Biochemist: The target is a methyltransferase, possibly just one domain of it, and the binder is a nanobody.

Target sequence: MHLPEYERLITALAERVAPGGVLVLSDAVDLTSDRTPDSPYTSVMRAMWRGLRSTIGTDVSWVPSYPHLLRGAGLGPVAAEIHVPPLQPGSPISRFWADTWERSRQAMVATGLVDDAAVDAAVRYLGSDACAALSAGMLTVWGWKPEEDPAVGS

Starting nanobody: QVQLQESGGGLVQAGGSLRLSCAASGNTDDILVMGWYRQAPGKEREFVAGIVRVSNAHYADSVKGRFTISRDNAKNTVYLQMNSLKPEDTAVYYCAVIPRGFGIVRGSYNYWGQGTQVTVSS

A model of the two together, with the target as the first chain:
């Protein structure tokens, strides 16, 4: 079993961080769609994540592993936060998802999990008073690069 | 773009205290990390302290227990309270920030101030 490409990438990025510096990674994470009642939003999000994996090779399922990967790359202390905005009619996050689904429509429909009508219904749902779910979030993870040992022989 | 202005440096006797401030202006809507570095004559710039948001602070070993970083997000300002100052703390102190960015790797601070001199006499 091979280590994920993310581990190699994060290790390379950590090597570029100056001593005492900080590596910050921010990426989408969906911890809420599978833990809320089904809705036009949750169905479309599953198709969107599947479509992204199929088209650009992005696999957001690795994002929750970022804290472990940063520690493995020698960074510490490591910490994380998740910003999880509510979906509300007219909110910036609702507009963001509507725009994202429109750009990804063909890939989403190609998954077979949703059709065009389902995407249209999700966009209408985001603008309706029924819209009350928590959005997929943004994970921000950071790790501090150790200072170089003050050189004993420098 | 973010502009940073340090203040609060000066001359102080060993054992004394100073409080540095750094005000951020410009496009400040989502500054994630604020930090302090210092550079003594003839030495490389070194990390002093950094803070993520308002509560996740990290300190260089040489200042831990003596210096406290804090920040006021309403004013976009980071502070460095420096107590029990030593001659070895003499340096130009620089403020630095990293804004939050989606999917962008942040390996080092993006924006730096002009510096404020701290001089600790014996």
């Amino acid at each position: 079993m091979h280590l994920p490409e993310y581990e190699r990438l994060i290790t390379a990025l950590a090597e570029r961080v100056a001593p005492g510096g900080v590596l910050v990674l921010s990426d989408a994470v969906d911890l809420t769609s599978d833990r809320t009642p089904d809705s036009p939003y949750t169905s479309v999000m599953r198709a969107m994540w599947r479509g992204l994996r199929s088209t650009i090779g992005t696999d957001v399922s690795w994002v929750p592993s970022y804290p472990h990967l940063l520690r493995g790359a020698g960074l510490g202390p490591v910490a994380a936060e998740i910003h999880v905005p509510p979906l509300q009619p007219g909110s910036p996050i609702s507009r963001f998802w509507a725009d994202t689904w429109e750009r990804s429509r063909q890939a989403m429909v190609a998954t077979g999990l949703v059709d065009d009508a389902a995407v249209d219904a999700a966009v209408r749902y985001l603008g309706s008073d029924a819209c009350a779910a928590l959005s997929a979030g943004m994970l921000t993870v950071w790790g501090w690069k150790p200072e170089e040992d003050p050189a004993v022989g420098s | 773009q973010v502009q940073l202005q340090e203040s609060g440096g000066g001359l102080v006797q060993a054992g004394g205290s100073l409080r540095l401030s750094c005000a951020a202006s410009g496009n400040t809507d989502d500054i994630l990390v604020m930090g302090w570095y210092r550079q003594a004559p003839g030495k490389e710039r070194e990390f002093v302290a950094g803070i993520v948001r308002v509560s996740n602070a990290h300190y260089a070993d040489s200042v831990k227990g003596r210096f406290t970083i804090s920040r006021d997000n309403a004013k976009n300002t980071v502070y460095l309270q420096m107590n029990s100052l030593k001659p070895e703390d003499t340096a130009v102190y620089y403020c630095a920030v990293i804004p939050r960015g989606f999917g962008i790797v942040r390996g080092s601070y993006n924006y730096w101030g002009q510096g404020t001199q701290v001089t600790v006499s014996s």

Where is the site?

Structural biologist: Mainly on the target's strands, including V22 to A28 and M138 to W144, with helical residues such as L13 alongside. Every structure and effect here is predicted, and none is measured. Numbering is sequential along each chain, rather than by an antibody scheme.

Biochemist: Take the binder mutations R53→K and G103→I. In CDR2, R53 forms a salt bridge with target E81; in CDR3, G103 shares a backbone hydrogen bond with target S26.

Structural biologist: Predicted binding is reduced, and no reliable pose emerges. Lysine's shorter reach or isoleucine's restricted backbone could be responsible. The start remains our reference, the best design so far.

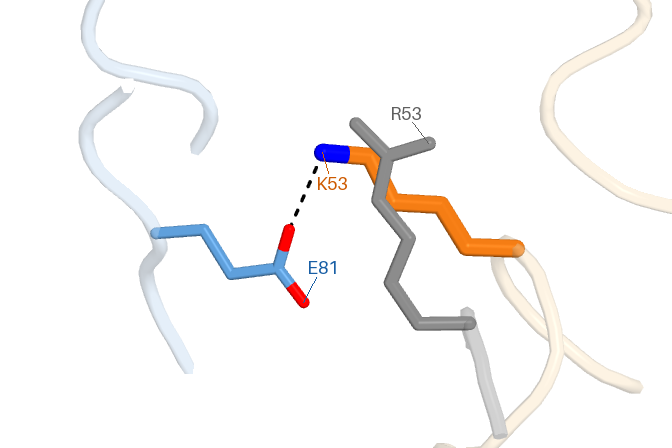
R53→K near target E81, with the old side chain gray, the new one orange and target residues blue. These views use one predicted model apiece and draw its polar contacts as dashes; the text follows the consensus of the predictions, so the two can differ.

Biochemist: What about H58→G, S108→A and Y109→S? H58 rests on target W144, S108 has no steady partner, and Y109 grazes V22 and W144.

Structural biologist: This mutant scores below the reference. Its placement is uncertain, but removing two rings may leave W144 poorly covered.

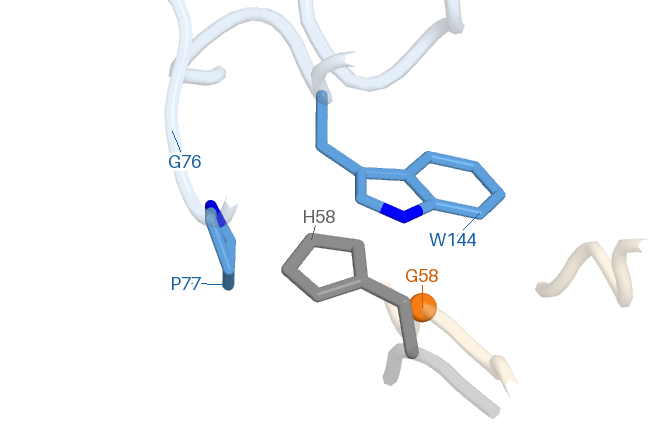
H58→G beside target P77 and W144.

Biochemist: And V33→Y, H58→I and R106→M? V33, in CDR1, touches target V22, H58 meets W144, and R106 pairs backbones with V24.

Structural biologist: Predicted binding is greatly reduced. With no trustworthy pose, the cause stays open.

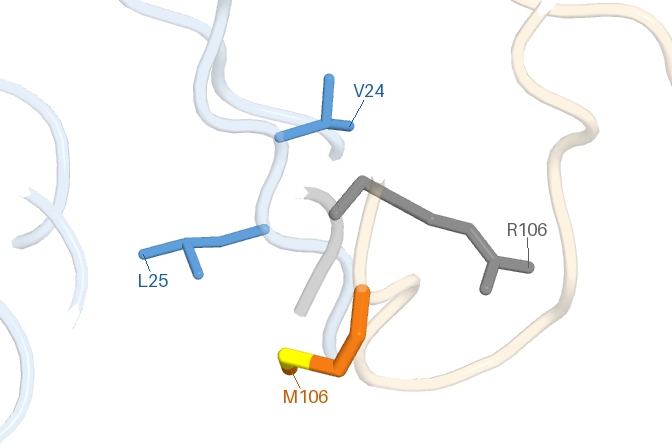
R106→M overlaid on the reference pose, near target V24 and L25.

Biochemist: Next, N56→Y, V105→N and G107→T. N56 hydrogen-bonds to target W142, V105 lies against L25, and G107 skims V17, V22 and L23.

Structural biologist: They are predicted to boost binding, and this becomes the reference. Y56 lies across target A79 and W142, while N105 and T107 make only glancing contact. Binder D61 also loses its like-charge encounter with target E147. The added aromatic surface plausibly helps, though its effect isn't isolated.

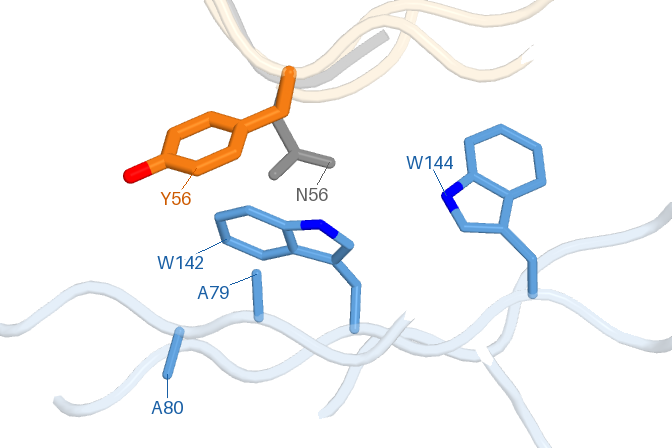
N56→Y beside target A79, W142 and W144.

Biochemist: Suppose Y56→N reverses that change, alongside R106→P. R106 now leans on target L13.

Structural biologist: Predicted binding is reduced. Proline still reaches L13, but N56 keeps only W142, and framework Y37 loses a hydrogen bond to the backbone of target G20. Lost ring packing may matter, as may proline's missing backbone NH.

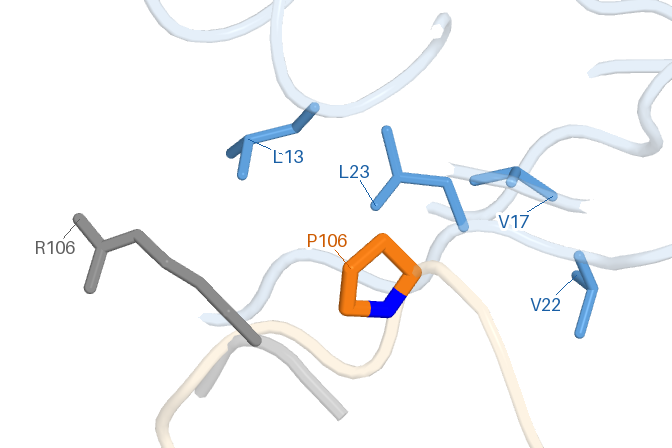
R106→P near target L13 and V17, with the old binder overlaid on the new pose.

Biochemist: How about V52→S, R53→V and N105→G? V52 sits against target W142, R53 pairs with E81, and N105 brushes V24 and L25.

Structural biologist: The mutant scores far below the reference and cannot be placed reliably. Giving up a hydrophobic contact and a salt bridge together probably undermines CDR2.

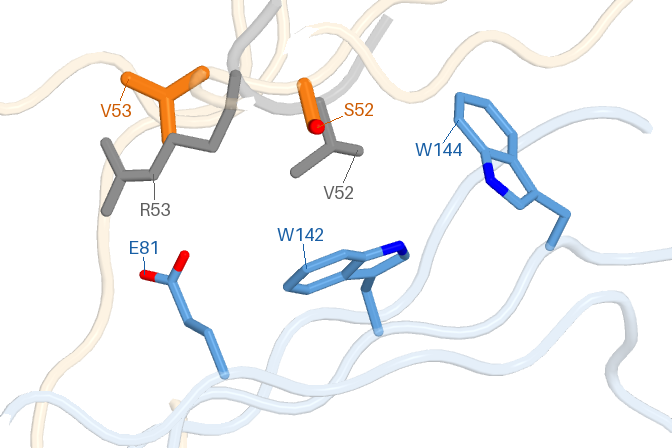
V52→S and R53→V overlaid on the reference pose, near target E81, W142 and W144.

Biochemist: And Y56→N with I104→V? Y56 covers target A79 and W142, and I104 pairs backbones with S26.

Structural biologist: They are predicted to diminish binding. Both replacements merely graze the target, and Y37's bond disappears. Both mutants reverting position 56 fall behind, which supports tyrosine there, although each carries another mutation.

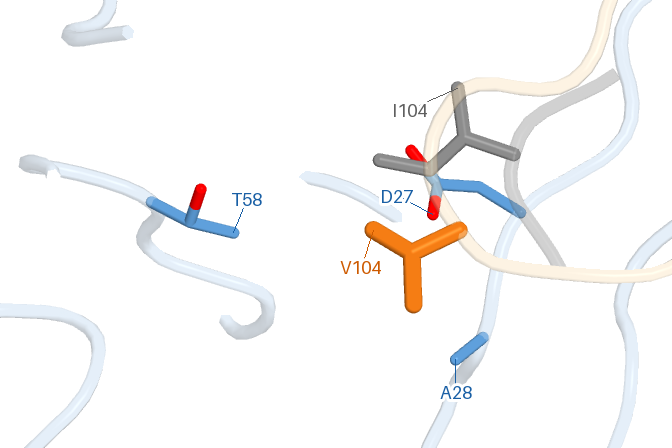
I104→V near target D27, A28 and T58, with the old binder overlaid on the new pose.

Biochemist: Consider L32→N, F102→L and R106→D. L32 contacts target V24 and T140, F102 meets M138, and R106 meets L13.

Structural biologist: Predicted binding is reduced. The binder shifts, N32 makes only faint contact, and L102 and D106 find no steady partners. These largely nonpolar patches seem to suit longer or more hydrophobic side chains.

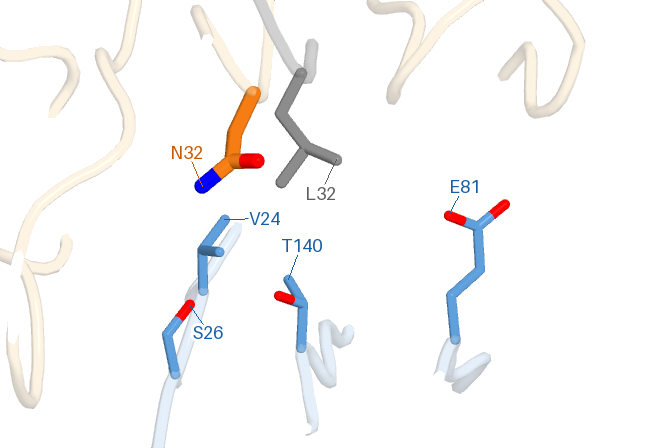
L32→N beside target V24, S26 and T140.

Biochemist: Then V33→A, R53→W and R106→I? Their current target partners are W144, E81 and L13, respectively.

Structural biologist: This scores far below the reference, without a dependable pose. Tryptophan cannot replace the salt bridge, which is one possible cause.

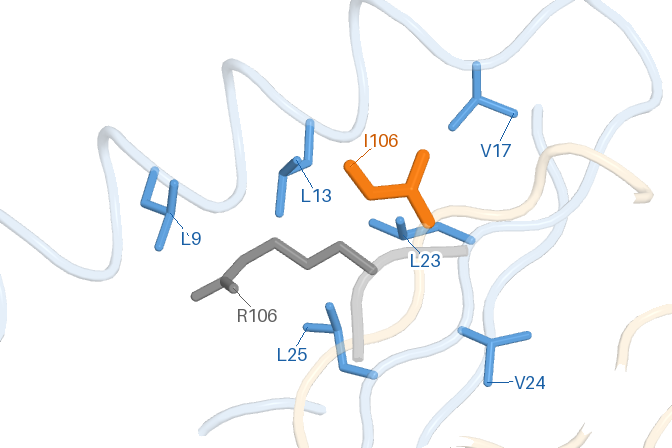
R106→I overlaid on the reference pose, near target L13, L23 and V24.

Biochemist: What of G103→L and N110→D? G103 lightly touches target S26 and D27, while N110 has no steady contact.

Structural biologist: Predicted binding is improved, and both enter the reference. L103 rests on D27, and its backbone hydrogen-bonds to S26. Binder N105 also reaches target L13. Leucine may fill unused space, though D110, still without a partner, could contribute through charge.

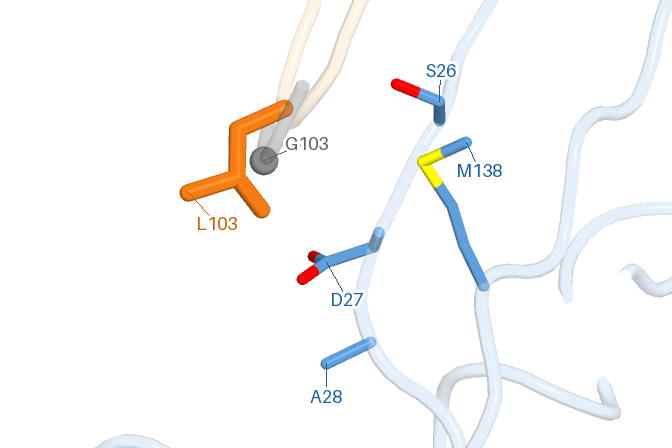
G103→L beside target S26, D27, A28 and M138.

Biochemist: Now H58→N, R100→K and I104→V. H58 lies against target P77 and W144, R100 touches M138, and I104 bonds to S26 through its backbone.

Structural biologist: This mutant scores above the reference and replaces it. N58 keeps both partners, and K100 retains M138 while adding a salt bridge to target E81. V104 loses the S26 bonds, but L103 gains target A28. The new charge pair may outweigh those lost bonds.

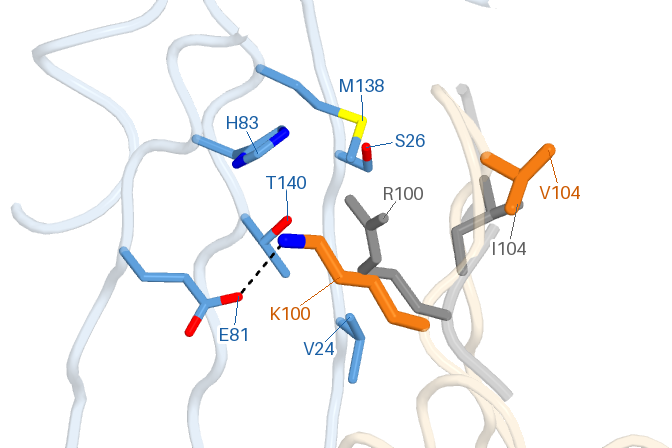
R100→K and I104→V near target S26, E81 and M138.

Biochemist: And Y56→E, L103→V and Y109→K? Y56 covers target A79 and W142, L103 nestles among D27, A28, F96 and M138, and Y109 contacts V22.

Structural biologist: They are predicted to diminish binding sharply. The pose moves, and although E56 hydrogen-bonds to W142 and W144, V103 and K109 lose steady contact. Those polar bonds apparently cannot repay the lost packing.

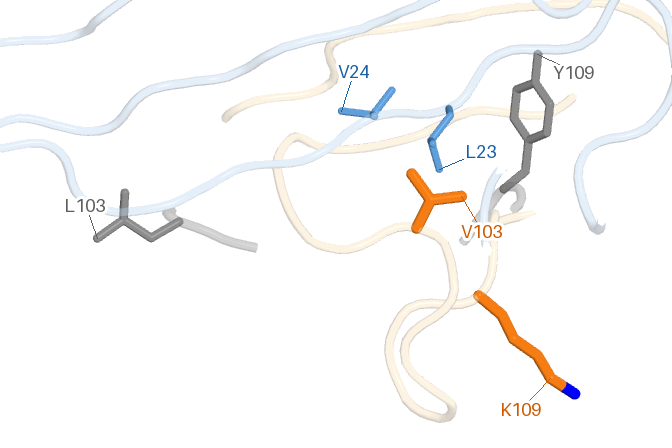
L103→V and Y109→K near target L23 and V24, with the old binder overlaid on the new pose.

Biochemist: What happens with V33→G, V52→L and Y109→P? The originals touch target W144, W142 and V22, respectively.

Structural biologist: Predicted binding is greatly reduced, with no convincing pose. Glycine and proline could disturb the loops, and leucine might crowd W142.

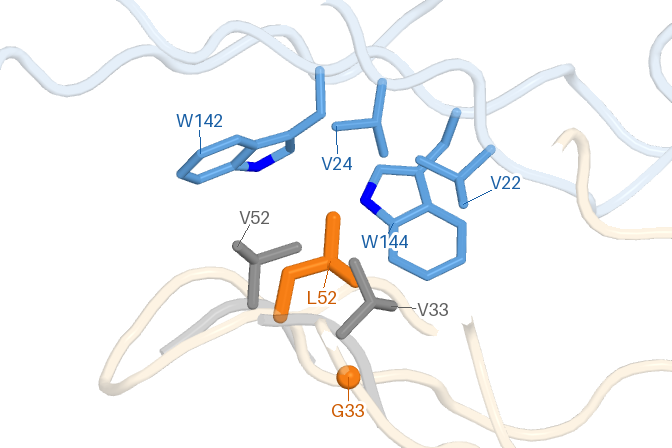
V52→L and V33→G near target V22, W142 and W144.

Biochemist: Take V52→D and K100→Q. V52 rests on target W142, while K100 engages E81 and M138.

Structural biologist: The pair scores far below the reference. D52 hydrogen-bonds to target W142 and W144, and Q100 to T140, but lysine's salt bridge and framework F47's contact with W144 vanish. Burying a carboxylate against aromatic rings probably costs more than its bonds return.

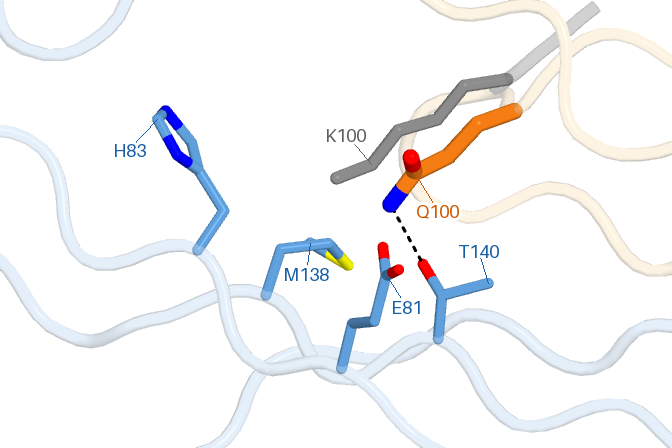
K100→Q beside target E81, M138 and T140.

Biochemist: How about V52→A, N105→V and T107→I? V52 meets target W142, N105 touches L25 and bonds to the S26 backbone, and T107 contacts L13, R16 and V17.

Structural biologist: Predicted binding is much reduced. A52 keeps W142, V105 touches L13 and L25, and I107 keeps R16 and V17. Losing asparagine's hydrogen bond may hurt, but the contacts don't fully explain so large a drop.

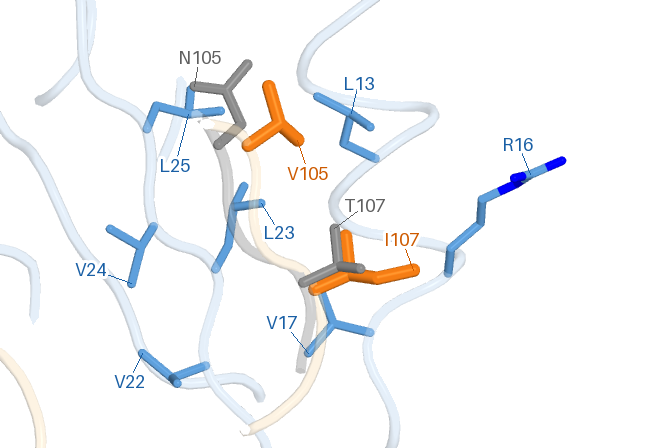
T107→I and N105→V near target L13, R16, V17 and L25.

Biochemist: And N105→V with K100→R and T107→S? The originals hold target S26, E81 and the helix around L13, respectively.

Structural biologist: This scores below the reference. R100 touches M138 without bridging to E81, V105 again lacks asparagine's bond, and S107 only skims the surface. Positive charge alone seems insufficient at position 100.

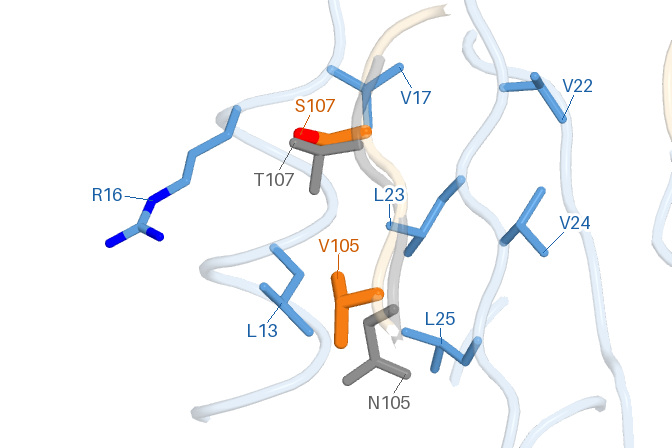
N105→V and T107→S near target L13, V17 and L25.

Biochemist: Next, R53→K, N58→F and I98→L. R53 pairs with target E81, N58 contacts P77 and W144, and I98 brushes V22 and V24.

Structural biologist: They are predicted to diminish binding greatly, and the pose is unresolved. Every mutant replacing R53 loses a reliable pose, suggesting that arginine matters, though it never changes alone.

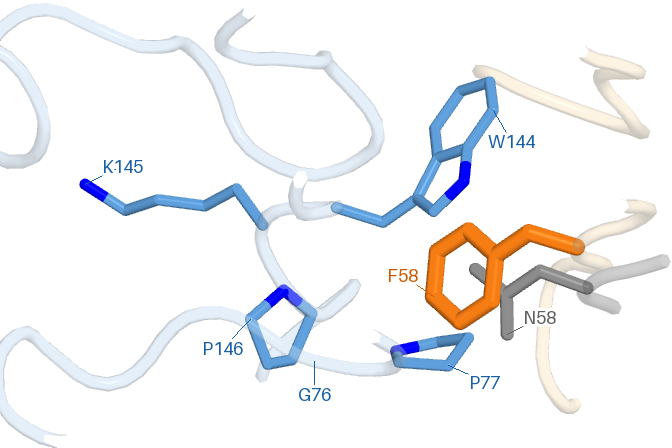
N58→F beside target P77, W144 and P146.

Biochemist: What about Y56→R, V104→F and Y109→L? Y56 covers target A79 and W142, V104 grazes V24 to S26, and Y109 meets V22.

Structural biologist: Predicted binding is strongly reduced. F104 reaches target Y6 and T58, but R56 keeps only W142 and L109 has no steady partner. Binder L32 and V33 lose their tryptophan contacts too, so the new packing may come at the central patch's expense.

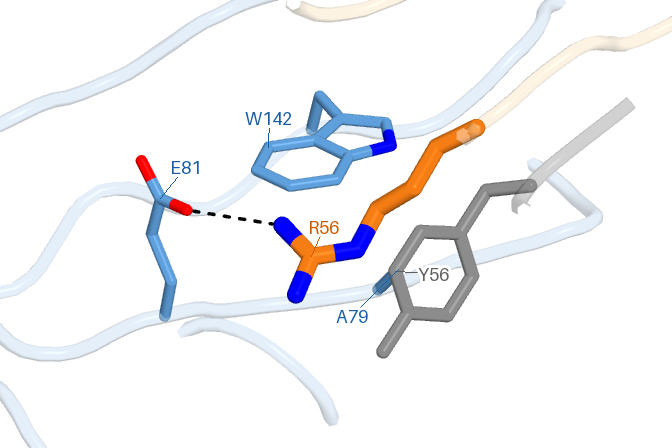
Y56→R beside target A79, E81 and W142.

Biochemist: Which design is best overall?

Structural biologist: The one carrying N56→Y, H58→N, R100→K, G103→L, I104→V, V105→N, G107→T and N110→D. Its predicted binding is greatly improved over the start, and its interface is modelled with confidence.

Final nanobody: QVQLQESGGGLVQAGGSLRLSCAASGNTDDILVMGWYRQAPGKEREFVAGIVRVSYANYADSVKGRFTISRDNAKNTVYLQMNSLKPEDTAVYYCAVIPKGFLVNRTSYDYWGQGTQVTVSS

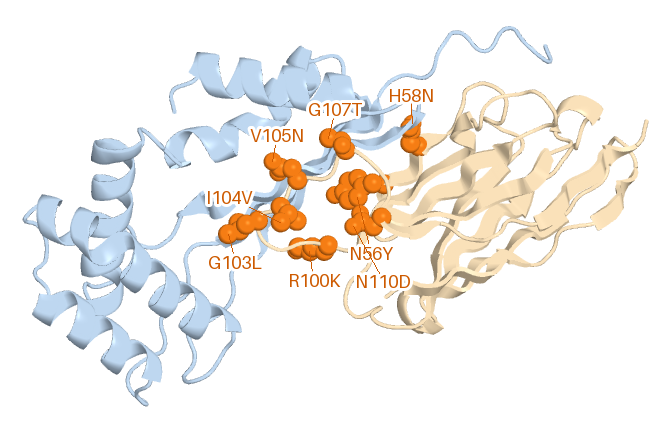
The final complex, with the target pale blue, the binder pale orange and side chains that differ from the start as orange spheres.

Biochemist: So what does this target want from a binder?

Structural biologist: The predictions favor covering target W142 and W144 with the binder's aliphatic L32, V33 and V52, aromatic F47 and Y56, and compact N58. They favor R53 and K100 pairing with target E81, and hydrophobic F102 and L103 against target F96 and M138. Along the target strand from G20 to S26, they favor hydrogen bonds from Y37, N105 and the backbones of L103 and R106, with Y109 on target V22 and T107 against the neighboring helix.

Because the mutations come in groups, individual preferences are inferences. Still, the predictions argue against replacing V52, R53 or Y109, shrinking L103, or trading nonpolar packing for charges beside the tryptophans.